Q: A proline sits beside a tyrosine in a loop near the end of the target, a substrate-binding domain-containing protein from Streptococcus. How does this 94-residue minibinder meet that loop and the nearby helices?

Target: MGERYRSAIKIGFPMRTMLTHLPEAIPIFEAEQPTVQIVPEMQPTIDAISSFMRRDLDIMLLPLEEAEKLNGITITPLFTSHIYLLCQTTDSLAKKKRITIEDLAHRTLLVNGGSSQTLRQVQQRVVDTVPIQTLNSPTHDFTLIQVAAGRAICLSPGFLNDHSGQFSWIPFDCPESFDFVLVHHQDVQNEGLTQLITILQDLYQNSPYHI

Starting binder: MAKYIVVYLKLNERGEIVSKKEARRGYEGDDVTVEVENDPETKTLTVTVRLGDRETTITLKARPAFVSIVQTNKLVYITVYYPDGSVLVYERRL

Predicted complex (target, then binder):
Amino acid sequence: MGERYRSAIKIGFPMRTMLTHLPEAIPIFEAEQPTVQIVPEMQPTIDAISSFMRRDLDIMLLPLEEAEKLNGITITPLFTSHIYLLCQTTDSLAKKKRITIEDLAHRTLLVNGGSSQTLRQVQQRVVDTVPIQTLNSPTHDFTLIQVAAGRAICLSPGFLNDHSGQFSWIPFDCPESFDFVLVHHQDVQNEGLTQLITILQDLYQNSPYHI
Amino acid sequence: MAKYIVVYLKLNERGEIVSKKEARRGYEGDDVTVEVENDPETKTLTVTVRLGDRETTITLKARPAFVSIVQTNKLVYITVYYPDGSVLVYERRL
């Protein structure tokens, strides 16, 4: 089996953003392209862009705003991610279909914790709207531990959801969202790359997950 | 381009399907079917995937929260997610 693969497609993505559907995409892809290995590379956006520009990655997942800064690329929309309230599965908020800012009154909200500027703006809007305590978080892992322990709740983009069922993820009523796109070099014509992109679009377009 | 179907099933605690979604390419109409039978006496869930004359059946002894089913001409790949976070993968080639 050491020569089963004759070539590779390297796909870069931040954090766990593609863990939802990439595992399903791989066996579909390999059924038609058995000698082409899909090589996932999970890395921060800045490192992925650097690797891609050196041609060490063939394709990467980026926020749309970052992709729009690049030249010589093809952009393919993949998904839009929304903001969720995270809590213990036993929390009374877990019974709701949708969370409003007013629902968060008198709670303890984790803030900062590696949150994007967009997410921090939403956190600040909550703090400005209802009586709420805050707990400053240094990292996302700290946030998840405090939520799991029942000491606080947080707001999180859906693309961080590993779908393990450890937390309740309830849609949060706000206008903010995060657009993600696939990026590959405009000058590359590769049948395998086209097939992979099509499969991923199909899976994300029909995803059952709240991303 | 490969022909495939992916079916996503969400189930409640009683084993009833509460959501079914699919992505498909290349297969038409009833070329592929996915059937689910819940047996409350044995507390088992039976998933049957048919592609033409081919049939793949699995029986799950616990009630899953979510099932992902992939069928191609060469592969059946089923991922079963349980409420406790455990995952079962079933794969059959050709």
């Amino acid at each position: 089996m050491g020569e089963r693969y004759r070539s590779a497609i390297k796909i870069g993505f931040p954090m766990r953003t593609m863990l939802t559907h990439l595992p399903e995409a791989i066996p579909i892809f390999e059924a038609e392209q058995p000698t082409v290995q899909i090589v996932p590379e999970m890395q921060p956006t800045i490192d992925a862009i650097s690797s891609f520009m050196r041609r060490d990655l063939d394709i990467m997942l980026l926020p749309l705003e970052e992709a729009e800064k690049l030249n010589g690329i093809t952009i393919t929309p993949l998904f839009t991610s929304h903001i969720y309230l995270l809590c213990q599965t036993t929390d009374s908020l877990a019974k709701k279909k949708r969370i409003t800012i007013e629902d968060l009154a008198h709670r303890t909200l984790l803030v900062n914790g590696g949150s994007s500027q967009t997410l921090r703006q939403v956190q600040q809007r909550v703090v400005d709207t209802v009586p709420i305590q805050t707990l400053n978080s240094p990292t996302h892992d700290f946030t998840l531990i405090q939520v799991a322990a029942g000491r606080a709740i947080c707001l999180s983009p859906g693309f961080l959801n590993d779908h393990s069922g450890q937390f309740s993820w309830i849609p949060f009523d706000c206008p903010e969202s995060f657009d993600f796109v696939l990026v590959h070099h405009q000058d590359v014509q590769n049948e395998g790359l086209t097939q992979l992109i099509t499969i991923l679009q199909d899976l994300y377009q029909n995803s059952p997950y709240h991303i | 381009m490969a022909k495939y179907i992916v079916v996503y099933l969400k189930l409640n605690e009683r084993g009833e399907i509460v959501s079914k979604k699919e992505a498909r390419r290349g297969y038409e109409g009833d070329d592929v079917t996915v059937e689910v039978e819940n047996d409350p006496e044995t507390k088992t869930l039976t998933v049957t995937v048919r592609l033409g004359d081919r049939e793949t059946t699995i029986t799950l002894k616990a009630r899953p929260a979510f099932v992902s089913i992939v069928q191609t001409n060469k592969l059946v790949y089923i991922t079963v997610y349980y409420p406790d976070g455990s995952v079962l993968v079933y794969e059959r080639r050709l």

A: All structures and binding effects here are model predictions, not experimental findings. The binder lays a sheet across the site. Its Tyr8, Lys21 and Phe66 surround that proline, target Pro208, while its Tyr4, Val6, Arg25 and Val70 rest against the helices.

Q: What is your verdict on E22S+R25N in the binder: a help, a hindrance, or neither?

A: A predicted hindrance, so the start remains the running best. Binder Glu22 only grazes target Asn206, but Arg25, also on the second strand, lies against target Thr198 and forms a salt bridge with Asp202. Losing that charge may be the cost, though the design has no reliable pose to show it.

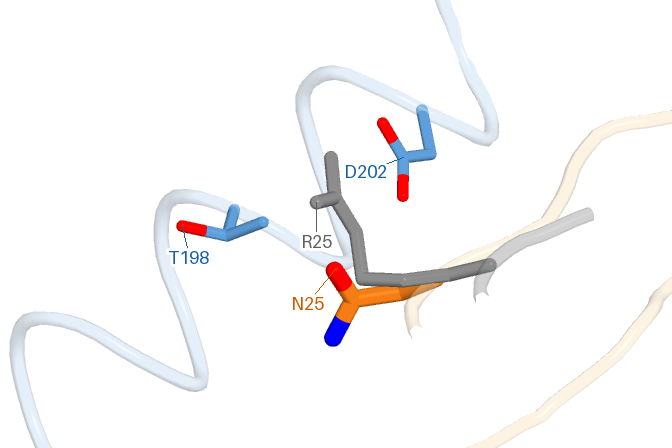
R25N overlaid on the earlier pose, with the old side chain gray, the new one orange, and target Thr198 and Asp202 blue. The close-ups each come from a single predicted structure, whose polar contacts are dashed; the text goes by what most predictions agree on, which may be fewer bonds.

Q: In the model, does Y4N tighten or loosen the complex?

A: It loosens the modelled complex greatly and is dropped. Tyr4, on the binder's first strand, rests against target Ile28 and Asp202 and hydrogen-bonds to the latter. The new contacts are uncertain, but asparagine is probably too short and polar to replace the ring.

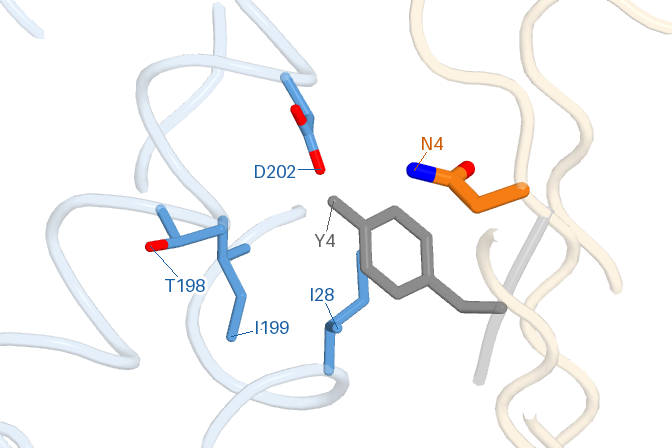
Y4N with target Ile28, Thr198, Ile199 and Asp202.

Q: What do you predict for complex formation with Y8L+R25Y?

A: It is predicted to be strongly disfavoured, and neither substitution is kept. Binder Tyr8, on the first strand, hydrogen-bonds to target His21 and Glu24. Leucine cannot make those bonds, and tyrosine at 25 lacks arginine's charge. Either loss could matter, and no dependable pose emerges.

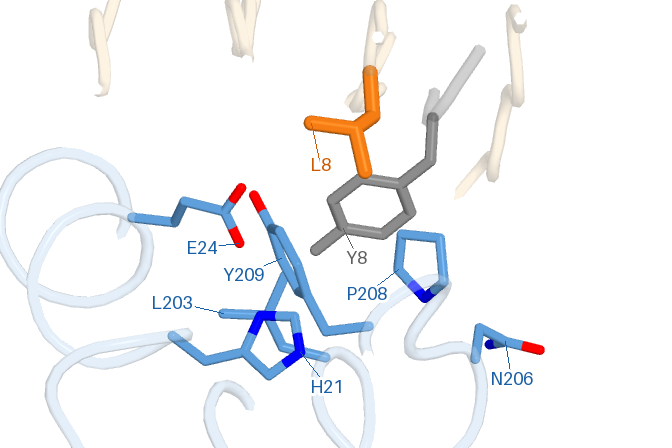
Y8L with target His21, Glu24, Leu203 and Pro208.

Q: Is complex formation favoured or disfavoured by K21S+L75M?

A: Disfavoured in the prediction, so the start stands. Binder Lys21, on the second strand, leans on target Pro208, and binder Leu75, on the seventh, on target Pro27. Serine may be too short to cover a proline, but the binder's placement is unclear and methionine could share the blame.

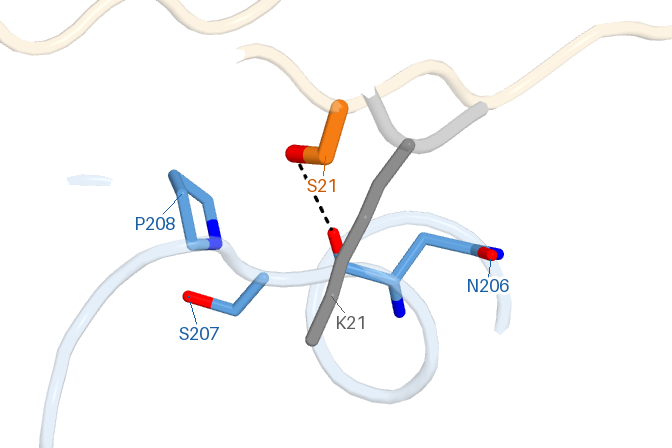
K21S with target Asn206, Ser207 and Pro208.

Q: Is R25N+S68N a help, a hindrance, or neither?

A: A large predicted hindrance, and it is discarded. Besides removing Arg25, it replaces Ser68, which hydrogen-bonds from the binder's sixth strand to target Glu24. The larger asparagine may fit poorly there, although no trustworthy pose confirms this.

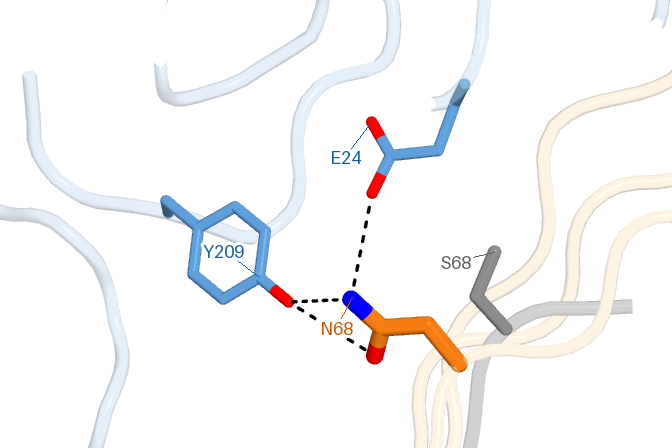
S68N with target Glu24 and Tyr209.

Q: Does K10I+K21L tighten or loosen the complex?

A: It loosens the computed complex and is not kept. Binder Lys10, on the first strand, just brushes target Pro208, which Lys21 lies against. The replacements cannot be placed with confidence, but simply offering that proline more hydrophobic neighbours seems insufficient.

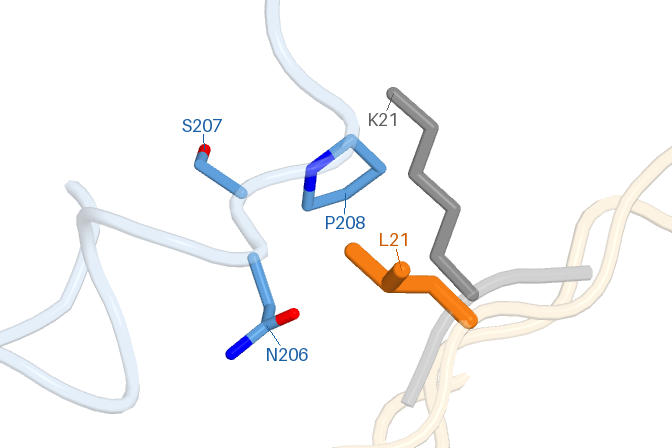
K21L overlaid on the earlier pose, with target Asn206, Ser207 and Pro208.

Q: What is the predicted outcome of Y8W?

A: Complex formation is predicted to be strongly favoured, and this becomes the running best. Like tyrosine, binder Trp8 contacts target His21 and Pro208 and hydrogen-bonds to Glu24. It gives up the hydrogen bond to His21 but reaches target Leu203. The larger indole probably fills the space between helices and loop better, while still offering a donor to the carboxylate.

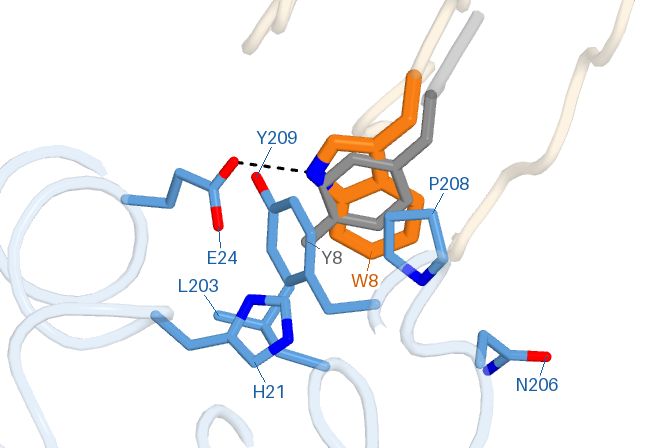
Y8W with target His21, Glu24, Leu203 and Pro208.

Q: Is complex formation favoured or disfavoured by adding Y81R+Y82K?

A: Favoured in the model, so both join Trp8 in the running best. On the binder's seventh strand, Tyr81 rests against target His163, whereas Arg81 hardly reaches it. Position 82 has no lasting target contact before or after. The contacts do not explain the gain, and neither substitution can be credited alone.

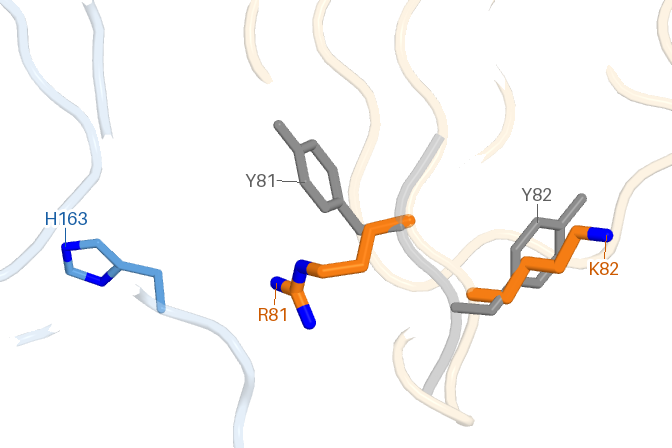
Y81R+Y82K with target His163.

Q: What is your verdict on T42E+Y77Q?

A: Neither help nor hindrance is predicted, so the running best stays. Binder loop position 42 makes no steady contact either way. On the seventh strand, Tyr77 lies against target Pro27, while Gln77 instead hydrogen-bonds to the backbone of target Pro23, possibly an even trade.

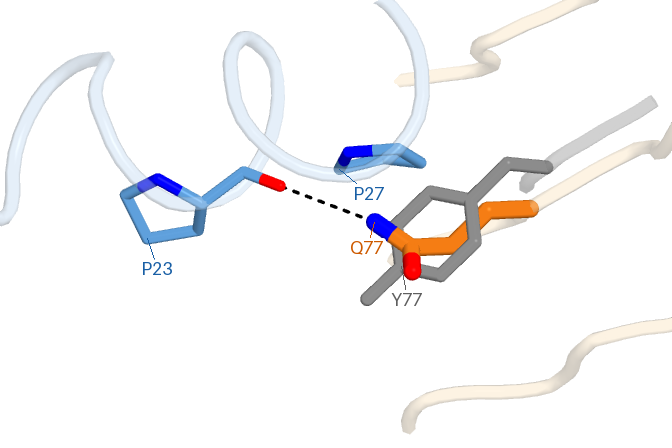
Y77Q with target Pro23 and Pro27.

Q: Does Y77Q+T79I tighten or loosen the complex?

A: Neither; the modelled complex is about as tight, and the pair is left out. Binder Gln77 again bonds to the backbone of target Pro23. Nearby Ile79 skims that proline, where threonine has no steady contact, and binder Trp8 loses its packing against target Glu24. Isoleucine apparently finds little to cover.

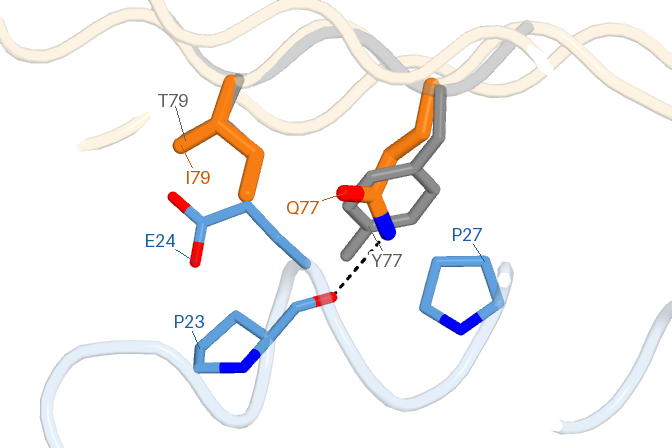
Y77Q+T79I with target Pro23, Glu24 and Pro27.

Q: What do you predict for M1K+R25K?

A: Complex formation is predicted to be essentially unaffected, and neither is carried forward. The binder's terminal Met1 lies on target Gln195 and Thr198, whereas Lys1 only grazes Glu32. Binder Lys25 loses the salt bridge to target Asp202 and scarcely meets Thr198.

Elsewhere, binder Trp8 trades packing on target Glu24 for Tyr209, and binder Lys21 moves its backbone hydrogen bond from target Ser207 to Asn206. Binder Phe66 gains target His163, while binder Tyr4 stops packing against Asp202. These shifts may compensate, or a positive charge at 25 may suffice without the bridge.

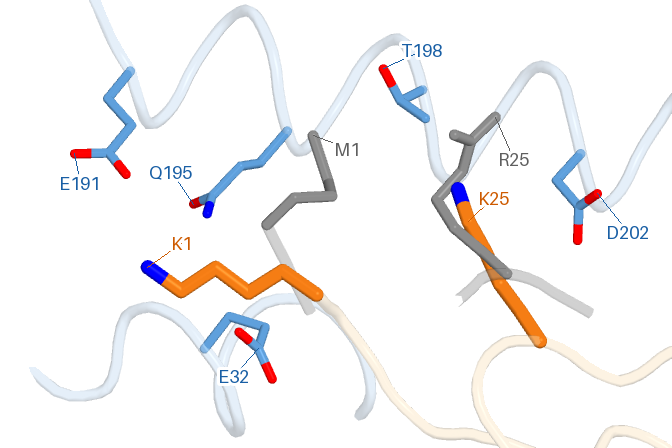
M1K+R25K with target Glu32, Gln195, Thr198 and Asp202.

Q: Is complex formation favoured or disfavoured by Y77Q alone?

A: Neither, by prediction, so Tyr77 stays. Here binder Gln77 only brushes target Pro23 and Pro27. Having neither the ring's packing nor the hydrogen bond costs little, which suggests this position contributes little.

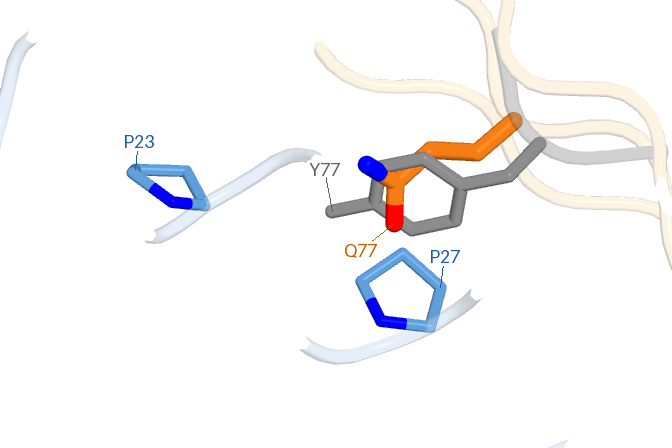
Y77Q with target Pro23 and Pro27.

Q: Is K74E a help, a hindrance, or neither?

A: Neither, really, for predicted binding, and it is not adopted. Lys74, in a binder loop, rests on target Ala31 and hydrogen-bonds to its backbone, while Glu74 makes only glancing contact. This edge of the interface seems to tolerate even a reversed charge.

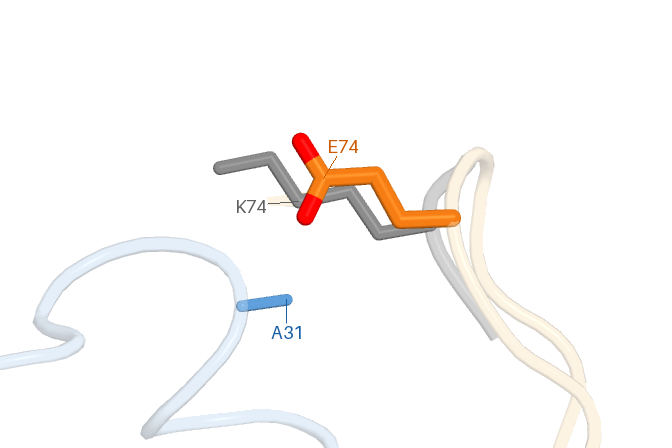
K74E with target Ala31.

Q: Does W8L+F66E tighten or loosen the complex?

A: It loosens the modelled complex greatly and is rejected. In the running best, Trp8 contacts target His21, Glu24, Leu203, Asn206 and Pro208, while Phe66, on the sixth strand, covers target Pro208 and Tyr209. No reliable pose remains. Aromatic faces suit proline, so removing both rings plausibly strips its cover, though their shares cannot be separated.

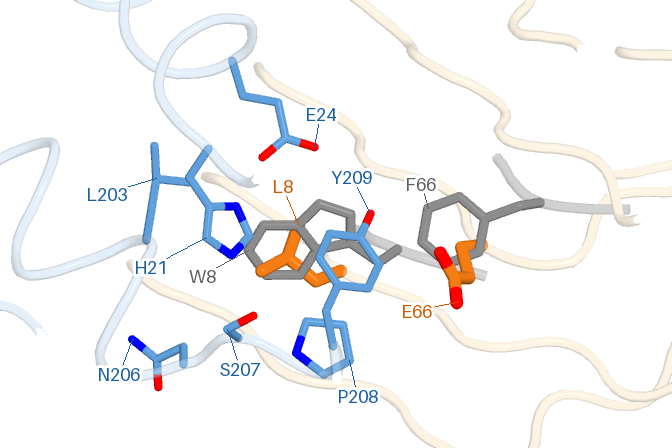
W8L+F66E with target His21, Glu24, Leu203, Pro208 and Tyr209.

Q: What is the predicted outcome of W8Y?

A: Complex formation is predicted to be strongly disfavoured, so Trp8 stays. Binder Tyr8 regains the hydrogen bond to target His21 but loses Leu203 and Asn206. A new contact between binder Ala23 and target Asp202 does not rescue it. Broad packing at position 8 appears to be worth more than the extra hydrogen bond.

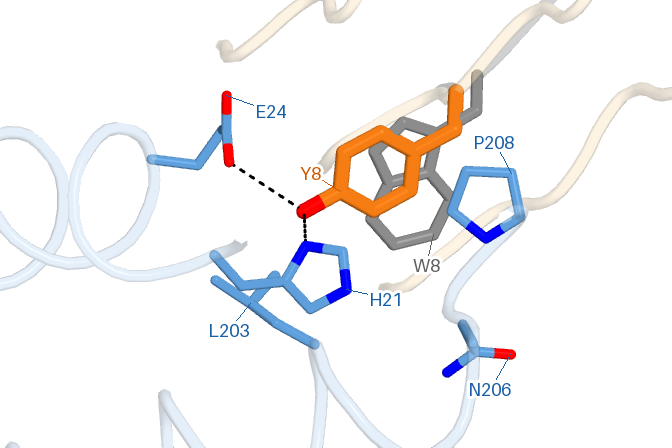
W8Y with target His21, Glu24, Leu203, Asn206 and Pro208.

Q: Is complex formation favoured or disfavoured by K21R+R25E?

A: Strongly disfavoured in the model, and the running best is unchanged. Binder Arg21 keeps lysine's contact with target Pro208 and its hydrogen bond to the Ser207 backbone, and also bonds to the Asn206 backbone. Binder Glu25, however, puts a negative charge beside target Asp202 in place of the salt bridge. Binder Met1 and Tyr4 also lose packing on target Thr198 and Asp202, respectively. Repulsion is the likeliest cause, although R25E is not isolated.

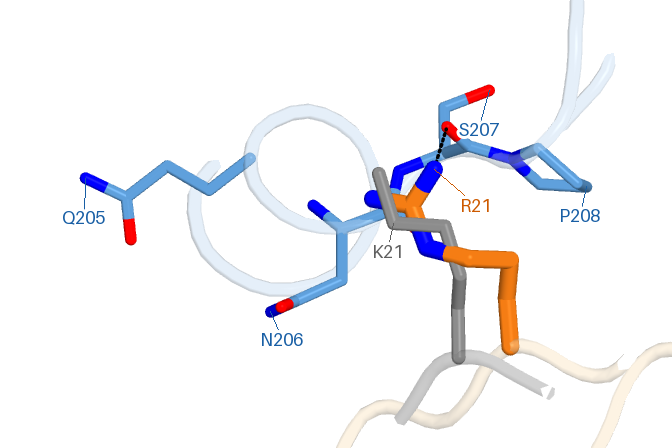
K21R with target Gln205, Asn206, Ser207 and Pro208.

Q: Which design is best overall?

A: The one carrying Y8W+Y81R+Y82K, which is predicted to bind far better than the start and has a confidently modelled interface.

Its sequence: MAKYIVVWLKLNERGEIVSKKEARRGYEGDDVTVEVENDPETKTLTVTVRLGDRETTITLKARPAFVSIVQTNKLVYITVRKPDGSVLVYERRL

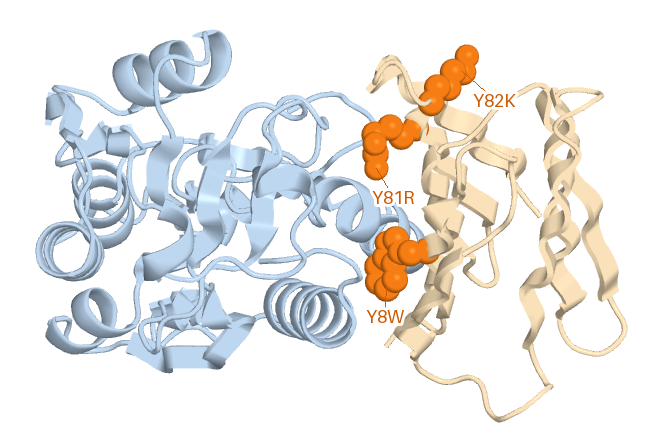
The whole final complex, with the target pale blue, the binder pale orange and the Y8W+Y81R+Y82K side chains as orange spheres.

Q: What does this target want from a binder?

A: The predictions most clearly favour large aromatics that can donate hydrogen bonds on the first strand: Trp8, spanning target His21, Leu203 and Pro208 while bonding to Glu24, and Tyr4, against target Ile28 and Asp202.

On the weaker evidence of paired substitutions, they favour binder Phe66 over target Pro208 and Tyr209, binder Lys21 along the same loop, a small donor such as Ser68 by target Glu24, and a positive side chain at 25 near target Asp202. Binder Arg81 and Lys82 are favoured together for no evident reason, while positions 1, 42, 74, 77 and 79 tolerate the changes tried. The predictions argue against shrinking the rings at binder positions 4 and 8, and against losing the positive charge at 25, including by placing an acid beside target Asp202.